The target is a DinB-like domain-containing protein from Acidobacteriota.

Target sequence: MTKSDVLAKLEYFNMVHGVTLRAIGAFSDQELDYRPKPNMRTPREIIFHIYTQELLIEAVRSGTFNAEIASRSNPEDPAVAPEVKALSSVNKLRDYAEKCHRRAESSIKGMSELELTRPVESPFGTYPVWRYLEFAYDEHWHHRGQLYTYLRLLGKEPPMLYDYVASHK

Starting nanobody, numbered sequentially along the chain: QVQLVESGGGLVQAGGSLRLSCAASGYTLFLDKMGWYRQAPGKERELVAGIRIADGSTYYADSVKGRFTISRDNAKNTVYLQMNSLKPEDTAVYYCAAESLTDDEFNYWGQGTQVTVSS

Computed backbone of the complex, before any changes:
């Protein structure tokens, strides 16, 4: 895996992020607290989880897994209740999403090929740092599927899945 | 959740230099920006310099441009303010400040460190 290969993956991830931003924009502020069942996350909590997971990319740069960061990407963790609550509107969620994604992007661009290939030991296996870009990508697809389901339950039509050119809303 | 601890203040003659340090601890990955404010007696607190963590972009007040340099040590979560060509007008308490990814303003503050520049 070369740095050039990883930058190509990042380019695709930027497009995936753009579609997630459109999904966020399809909710209203009032809908951010929609909880279909007591044990399910709200849209606010799902979006917090998606983008806080992107901070793991920077966190593993040294080859050390940060369990505290991983735990604090879960909106159920009481330690992050203030952060989740601060995301009080669609506009605040979009701003948070852009900040987290820009940080992940800057981290990848700033890493050497040696840093990108450094092994990271974690409770779910040992993977090179660049794999955490793919894990963040997987979180977008998985949880965006949940957001799309929520939108339909709310009587809305979700954005086109492959409209990668529309990241401006 | 985040603590900021300043060091490096003191007494220095005009034309001298000081280097302030601010160590961030706690849950620092939520931080978006770090910076330095100062407050002279009887004056309002003013932003002196700032750095965005994601890309390292910097800001300086006009009064310190060319004399002060802000930098960050990624490995230590530490921000530095190199202050050169110090003037008596730079005399103030210097505060480290940080802004979280979820906020639009600085909401974490250090205790402050005194910088005194004698003529």
């Amino acid at each position: 895996m070369t740095k050039s290969d990883v930058l190509a993956k990042l380019e695709y991830f930027n497009m995936v992020h753009g579609v997630t931003l459109r999904a966020i924009g399809a909710f209203s502020d009032q809908e951010l607290d929609y909880r279909p069942k007591p044990n399910m996350r709200t849209p606010r909590e799902i979006i917090f989880h998606i983008y806080t997971q992107e901070l793991l990319i920077e966190a593993v740069r040294s080859g050390t897994f940060n369990a505290e960061i991983a735990s604090r990407s879960n909106p159920e963790d009481p330690a992050v209740a203030p952060e989740v609550k601060a995301l009080s509107s669609v506009n605040k969620l979009r701003d948070y999403a852009e900040k987290c994604h820009r940080r992940a992007e800057s981290s990848i661009k700033g890493m050497s090929e040696l840093e990108l290939t450094r092994p990271v030991e974690s409770p779910f296996g040992t993977y090179p740092v660049w794999r955490y870009l793919e894990f963040a990508y997987d979180e977008h697809w998985h949880h965006r599927g949940q957001l799309y389901t929520y939108l339909r339950l709310l009587g809305k039509e979700p954005p086109m899945l492959y409209d990668y050119v529309a990241s401006h809303k | 959740q985040v603590q900021l601890v300043e060091s490096g203040g003191g007494l220095v003659q005009a034309g001298g230099s000081l280097r302030l340090s601010c160590a961030a601890s706690g849950y620092t990955l939520f931080l978006d920006k770090m910076g330095w404010y100062r407050q002279a007696p009887g004056k309002e607190r003013e932003l002196v310099a700032g750095i965005r963590i994601a890309d390292g972009s910097t800001y300086y007040a006009d009064s310190v441009k060319g004399r002060f340099t802000i930098s960050r040590d990624n490995a230590k979560n530490t921000v530095y303010l190199q202050m050169n060509s110090l003037k008596p007008e730079d005399t103030a308490v210097y505060y480290c400040a940080a802004e979280s990814l979820t906020d639009d303003e600085f909401n974490y503050w250090g205790q402050g460190t005194q910088v005194t520049v004698s003529s």

All structures and binding outcomes here are computed predictions rather than measurements.

## Round 1

Predicted affinity after Phe30Ile and Leu31Ser, both in CDR1, falls sharply. In the starting binder, Phe30 nestles against target Phe48, Thr52, Leu55, Val80 and Glu83, while Leu31 makes a backbone hydrogen bond to target Arg103. Shrinking both side chains may remove nonpolar support, but the variant cannot be placed reliably. The start remains the running best.

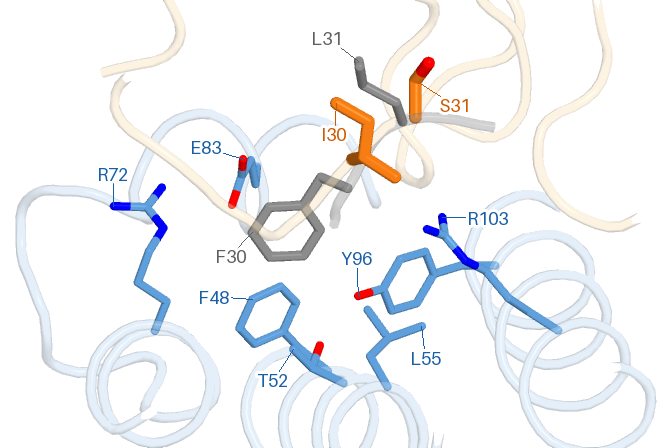
Phe30Ile and Leu31Ser (old side chains gray, new orange), with target Phe48, Leu55 and Arg103 in blue. Only one of the repeated predictions is pictured each time, with dashes for its possible hydrogen bonds; the discussion ignores those that don't recur across predictions.

## Round 2

When Tyr27Ala, Phe30Leu and Glu99Gln are modeled, the complex is about as stable as before, and none is kept. Ala27 gives up packing against target Arg72, while Leu30 leaves the phenylalanine's site for target Ile69 and Arg72. Binder Leu29 and Asp32 gain contact with target Glu58 and Lys99, respectively, so CDR1 seems to compensate by rearranging.

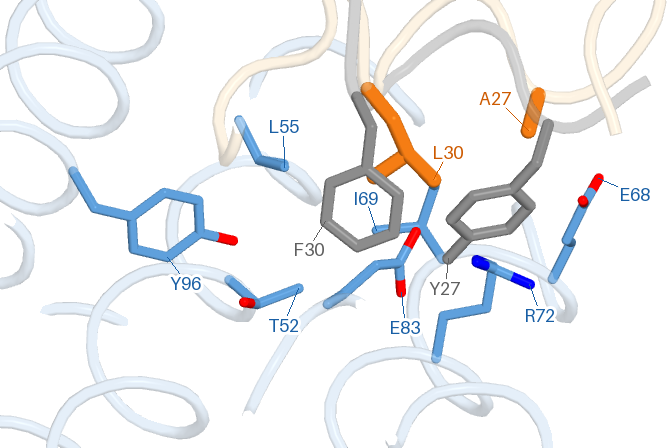
Phe30Leu and Tyr27Ala, with target Glu68, Ile69 and Arg72.

## Round 3

For Tyr27Ser with Leu31Pro, the affinity forecast is down. Ser27 loses target Arg72. Pro31 retains the backbone hydrogen bond to target Arg103, but binder Leu29 loses its own, and Phe30 slips off target Phe48 and Thr52. Since alanine is tolerated at position 27 in round 2, proline's constraint on the loop is the likelier cause.

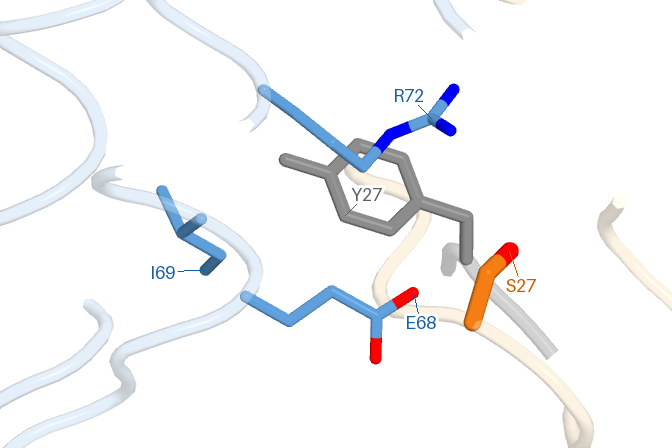
Tyr27Ser, with target Glu68, Ile69 and Arg72.

## Round 4

In predicted binding, Arg52Tyr with Asn107Asp is neither a gain nor a loss. These CDR2 and CDR3 positions make no lasting target contact before or after, which plausibly explains the indifference. The running best stands.

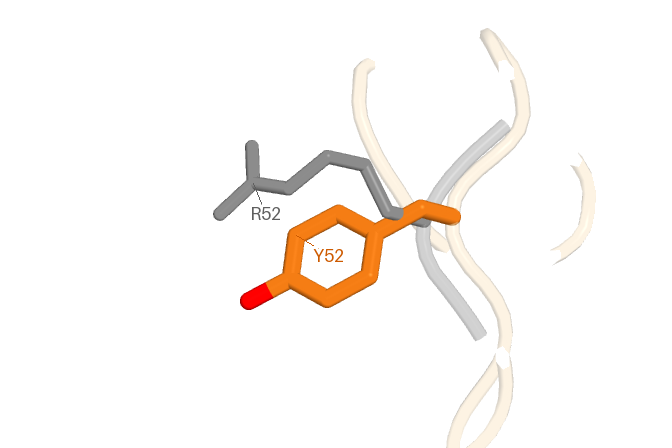
Arg52Tyr, with no target residue near enough to draw.

## Round 5

Expected affinity after Leu101Ser and Asp104Tyr in CDR3 is greatly reduced. Binder Leu101 normally lies against target Leu55, Tyr96 and Lys99, a surface that small, polar serine would cover poorly. Removing Asp104 might ease repulsion from target Asp95, but no dependable structure emerges to separate these effects.

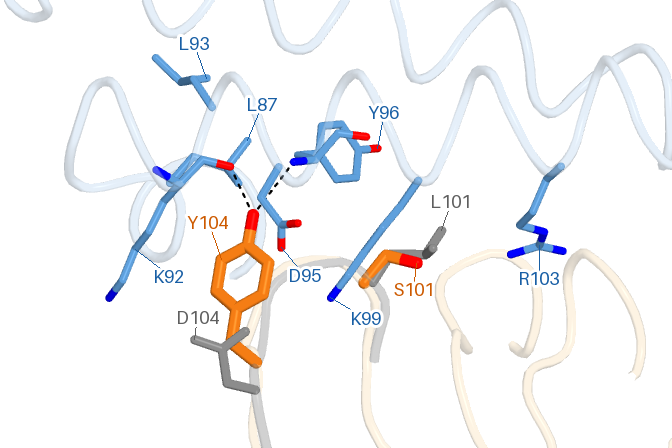
Asp104Tyr and Leu101Ser, with target Asp95, Tyr96 and Lys99.

## Round 6

Modeling Phe30Met, Ile53Val and Asp104Val leaves the stability of the complex essentially unaffected. Flexible, nonpolar Met30 rests against target Glu83 and Tyr96, apparently an adequate alternative to the ring's broader packing. Val53 only grazes target Arg103, and Val104 removes the negative charge near target Asp95. None carries forward.

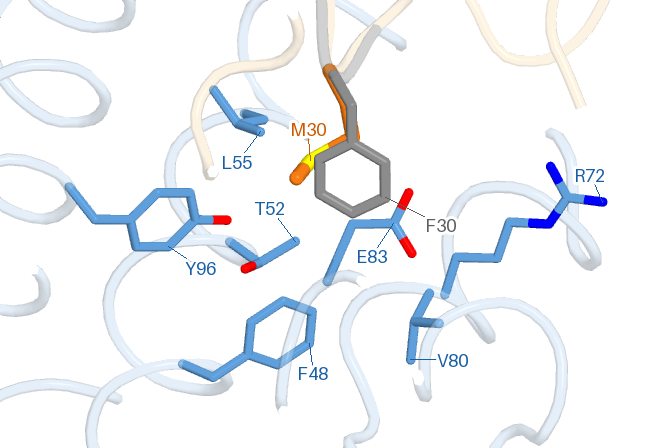
Phe30Met, with target Phe48, Glu83 and Tyr96.

## Round 7

With Leu29Met, Glu99Asp and Asp104Glu, the affinity prediction is flat, and the set is dropped. Met29 trades target Ile69 for Leu55 and Arg72 while keeping the backbone hydrogen bond to Arg103. Both acidic swaps preserve charge, so binder Glu104 still faces a like charge in target Asp95.

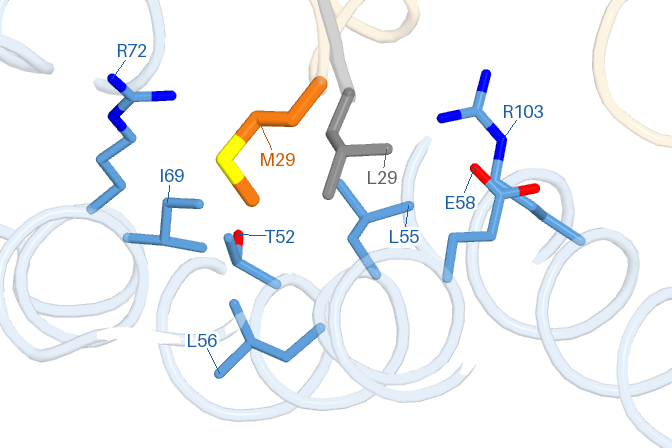
Leu29Met, with target Leu55, Ile69, Arg72 and Arg103.

## Round 8

Tyr27Phe with Leu101Ser is a step backward in modeled binding. Phe27 keeps target Arg72 and adds Ile69. Ser101 hydrogen-bonds to target Arg103 but stops packing against Leu55 and Lys99, while binder Asp103 gains a salt bridge to target Lys92. The new polar contacts apparently cannot repay the lost leucine packing.

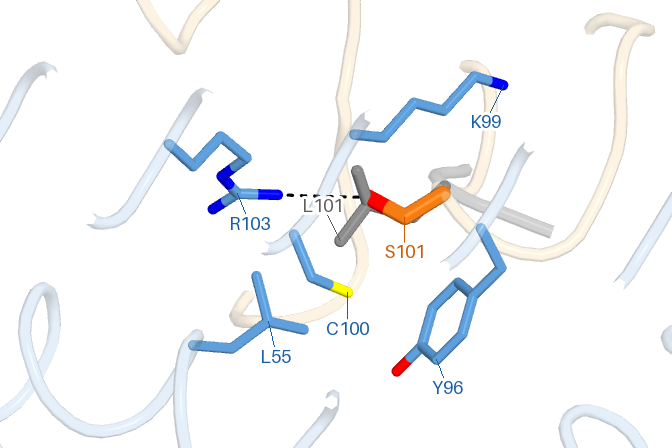
Leu101Ser, with target Leu55, Tyr96, Lys99 and Arg103.

## Round 9

Computed affinity after Leu101Gln, Thr102Trp and Asp103Glu drops steeply. This CDR3 stretch ordinarily fits closely, with Thr102 against target Glu83, Leu87 and Tyr96, and Asp103 making a backbone hydrogen bond to target Lys99. Polar glutamine and bulky tryptophan could each disrupt it, but the variant's binding geometry is too uncertain to tell.

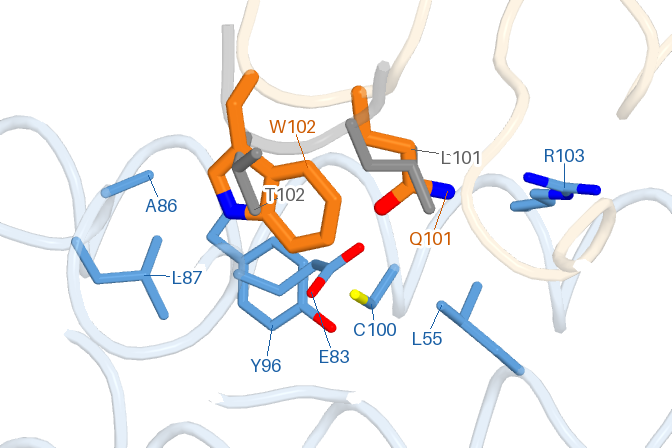
Thr102Trp and Leu101Gln, with target Leu55, Glu83, Leu87 and Tyr96.

## Round 10

When Leu101Val and Thr102Leu are modeled, the complex is destabilized. Leu102 keeps the threonine's packing partners. Val101 gains a backbone hydrogen bond to target Lys99 but packs only against Tyr96. This suggests that binder position 101 needs leucine's reach as well as its hydrophobicity.

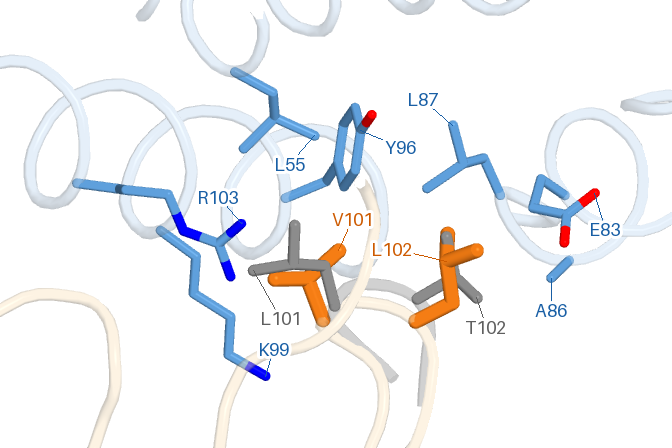
Thr102Leu and Leu101Val, with target Leu55, Leu87, Tyr96 and Lys99.

## Round 11

For Arg52Asp with Ser100Leu, the affinity forecast is up, and this design becomes the running best. Reversing the charge gives CDR2's previously idle position 52 a salt bridge to target Arg102, which tyrosine does not offer in round 4. Leu100 merely brushes target Glu83 and Lys99, so the bridge is the likelier explanation, although neither substitution is tested alone.

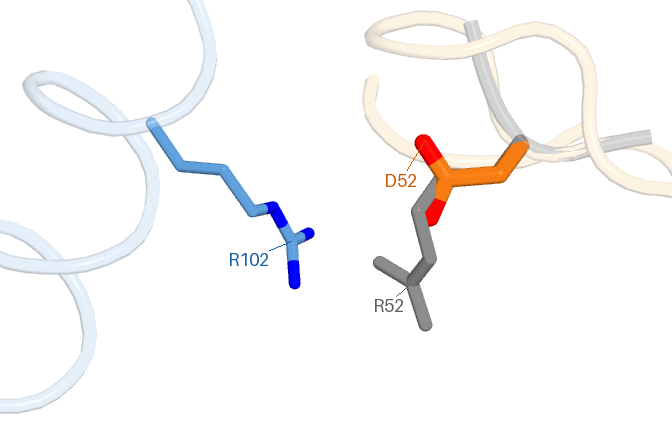
Arg52Asp, with target Arg102.

## Round 12

In predicted binding, Ile53Thr, Ala54Met and Thr102Arg together are a large step backward. In the running best, Ala54 sits against target Arg103, and Thr102 against target Glu83, Leu87 and Tyr96. Longer side chains may crowd both sites, though there is no trustworthy arrangement to inspect.

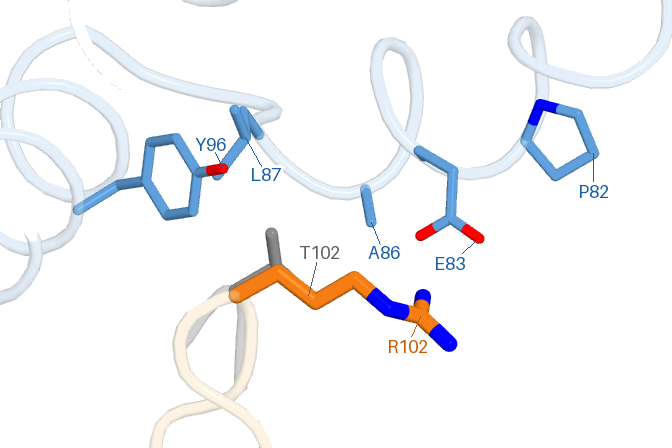
Thr102Arg, with target Glu83, Leu87 and Tyr96.

## Round 13

Predicted affinity after Phe30Asp, Asp32Tyr and Thr102Lys is reduced. Asp30 abandons the phenylalanine's packing, Tyr32 forfeits a salt bridge to target Lys99, and Lys102 keeps target Glu83 but loses Leu87 and Tyr96. Charges probably suit these partly nonpolar sites poorly, and the lost bridge may add to the cost.

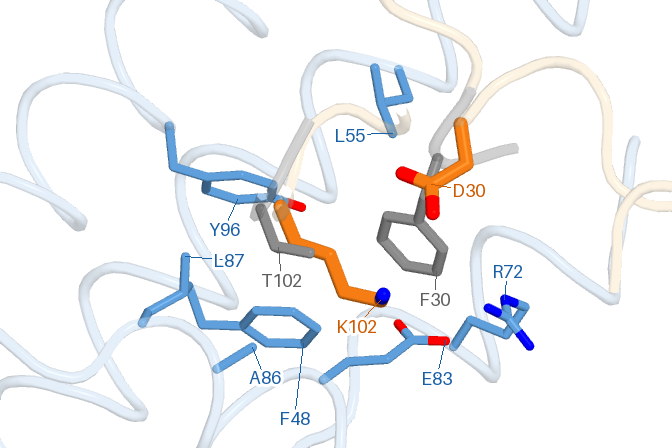
Phe30Asp and Thr102Lys, with target Phe48, Glu83, Leu87 and Tyr96.

## Round 14

With Phe30Tyr, Glu99Asp and Asp104Ile, the modeled complex is less stable. Tyr30 hydrogen-bonds to the backbone of target Arg72 but loses Thr52, Leu55 and Val80. Binder Asp99 and Ile104 make no persistent contact, so a ring displaced by its added hydroxyl is a reasonable suspect.

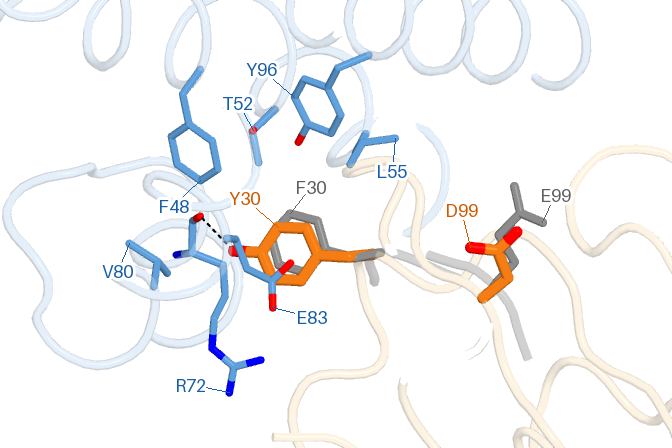
Phe30Tyr and Glu99Asp, with target Phe48, Arg72 and Glu83.

## Round 15

For Leu29Phe with Leu101Tyr, the affinity prediction is sharply down. Phe29 adds packing against target Ile69 and Arg72, and Tyr101 keeps the leucine's partners while hydrogen-bonding to target Arg103. Binder Leu31, however, loses its backbone bond to that arginine. The rings may distort the fit, but the contacts alone do not explain so large a decline.

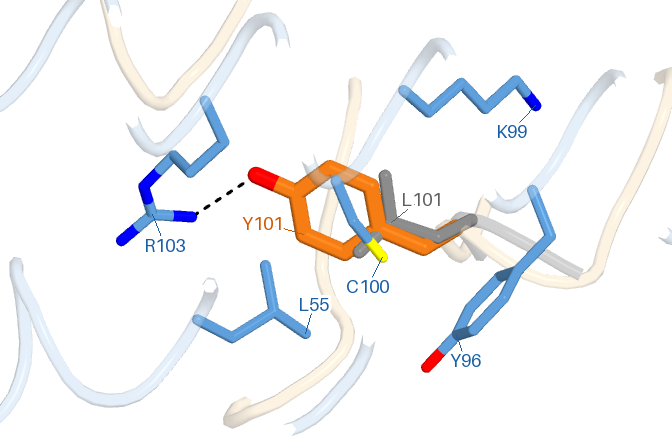
Leu101Tyr, with target Leu55, Tyr96, Lys99 and Arg103.

## Round 16

In computed binding, Phe30Met, Leu31Ile and Asp103Ser improve on the running best, and all three carry forward. Met30 settles against target Glu83 and Tyr96, and binder Leu29 gains target Glu58. Ile31 and Ser103 preserve the backbone hydrogen bonds to target Arg103 and Lys99. Met30 also appears in the neutral round 6, so the gain may depend on its companions or the changed background.

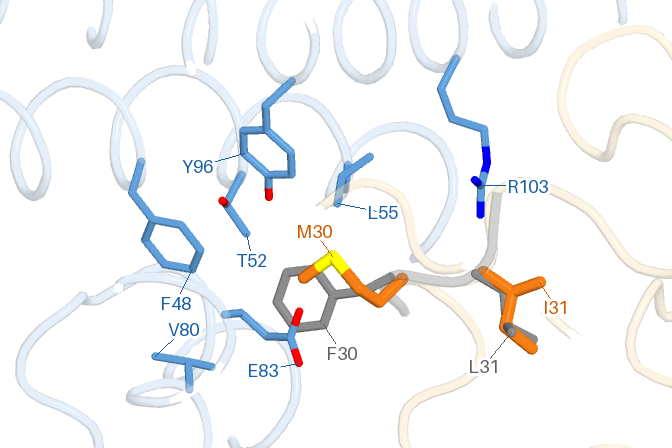
Phe30Met and Leu31Ile, with target Glu83, Tyr96 and Arg103.

## Round 17

Expected affinity after Leu29Phe, Asp55Asn and Leu100Arg is much lower. Phe29 shifts from target Leu55 and Glu58 to Glu68, Ile69 and Arg72, and neutral Asn55 loses a CDR2 salt bridge to target Arg102. Binder Arg100 forms a new bridge to target Glu83, apparently too little to compensate.

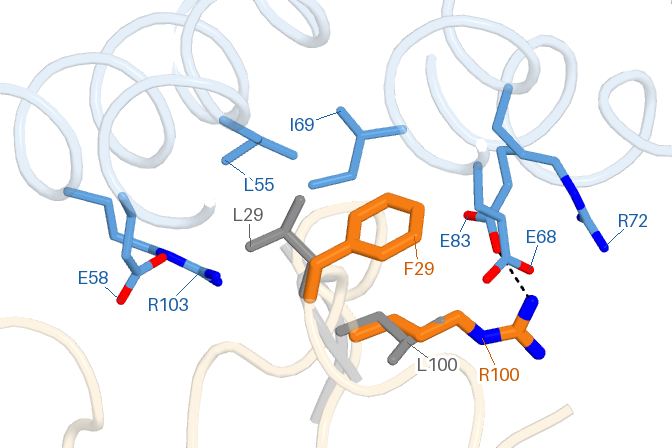
Leu29Phe and Leu100Arg, with target Leu55, Glu58, Arg72 and Glu83.

## What this target wants

The overall best comes from round 16 and carries Phe30Met, Leu31Ile, Arg52Asp, Ser100Leu and Asp103Ser. It is predicted to bind far better than the start, with a confidently modeled interface.

Final sequence: QVQLVESGGGLVQAGGSLRLSCAASGYTLMIDKMGWYRQAPGKERELVAGIDIADGSTYYADSVKGRFTISRDNAKNTVYLQMNSLKPEDTAVYYCAAELLTSDEFNYWGQGTQVTVSS

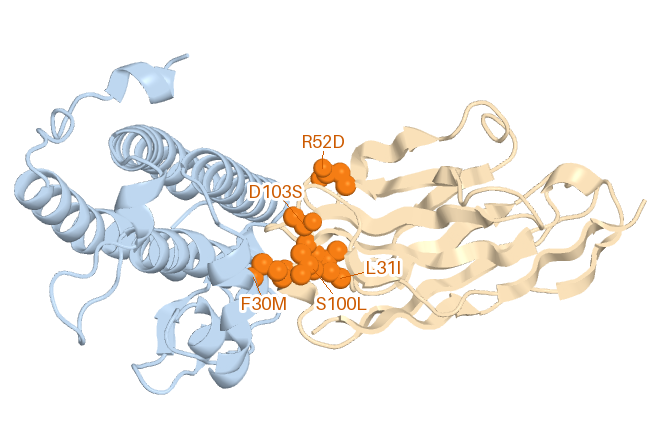
The final complex, with the target pale blue, the binder pale orange and changed side chains as orange spheres.

Because substitutions always come in groups, preferences at single positions are inferences. In CDR3, the predictions favor leucine at 101 against target Leu55, Tyr96 and Lys99, and compact threonine at 102, which touches target Leu87 and Tyr96 and hydrogen-bonds to Glu83. Every round that alters either fares worse.

In CDR1, they favor flexible nonpolar side chains, leucine or methionine at 29 and methionine at 30, where phenylalanine or leucine also serves. Binder positions 29 and 31 hold target Arg103 through backbone hydrogen bonds, as position 103 holds target Lys99. Acidic side chains suit the target's basic residues, with binder Asp32 meeting target Lys99, and binder Asp52 and Asp55 meeting target Arg102.

The predictions disfavor designs with phenylalanine at binder position 29, aspartate or tyrosine at 30, proline or serine at 31, bulky or positive residues at 102, or broken salt bridges at 32 and 55. A new polar contact is generally a poor trade for well-fitted packing.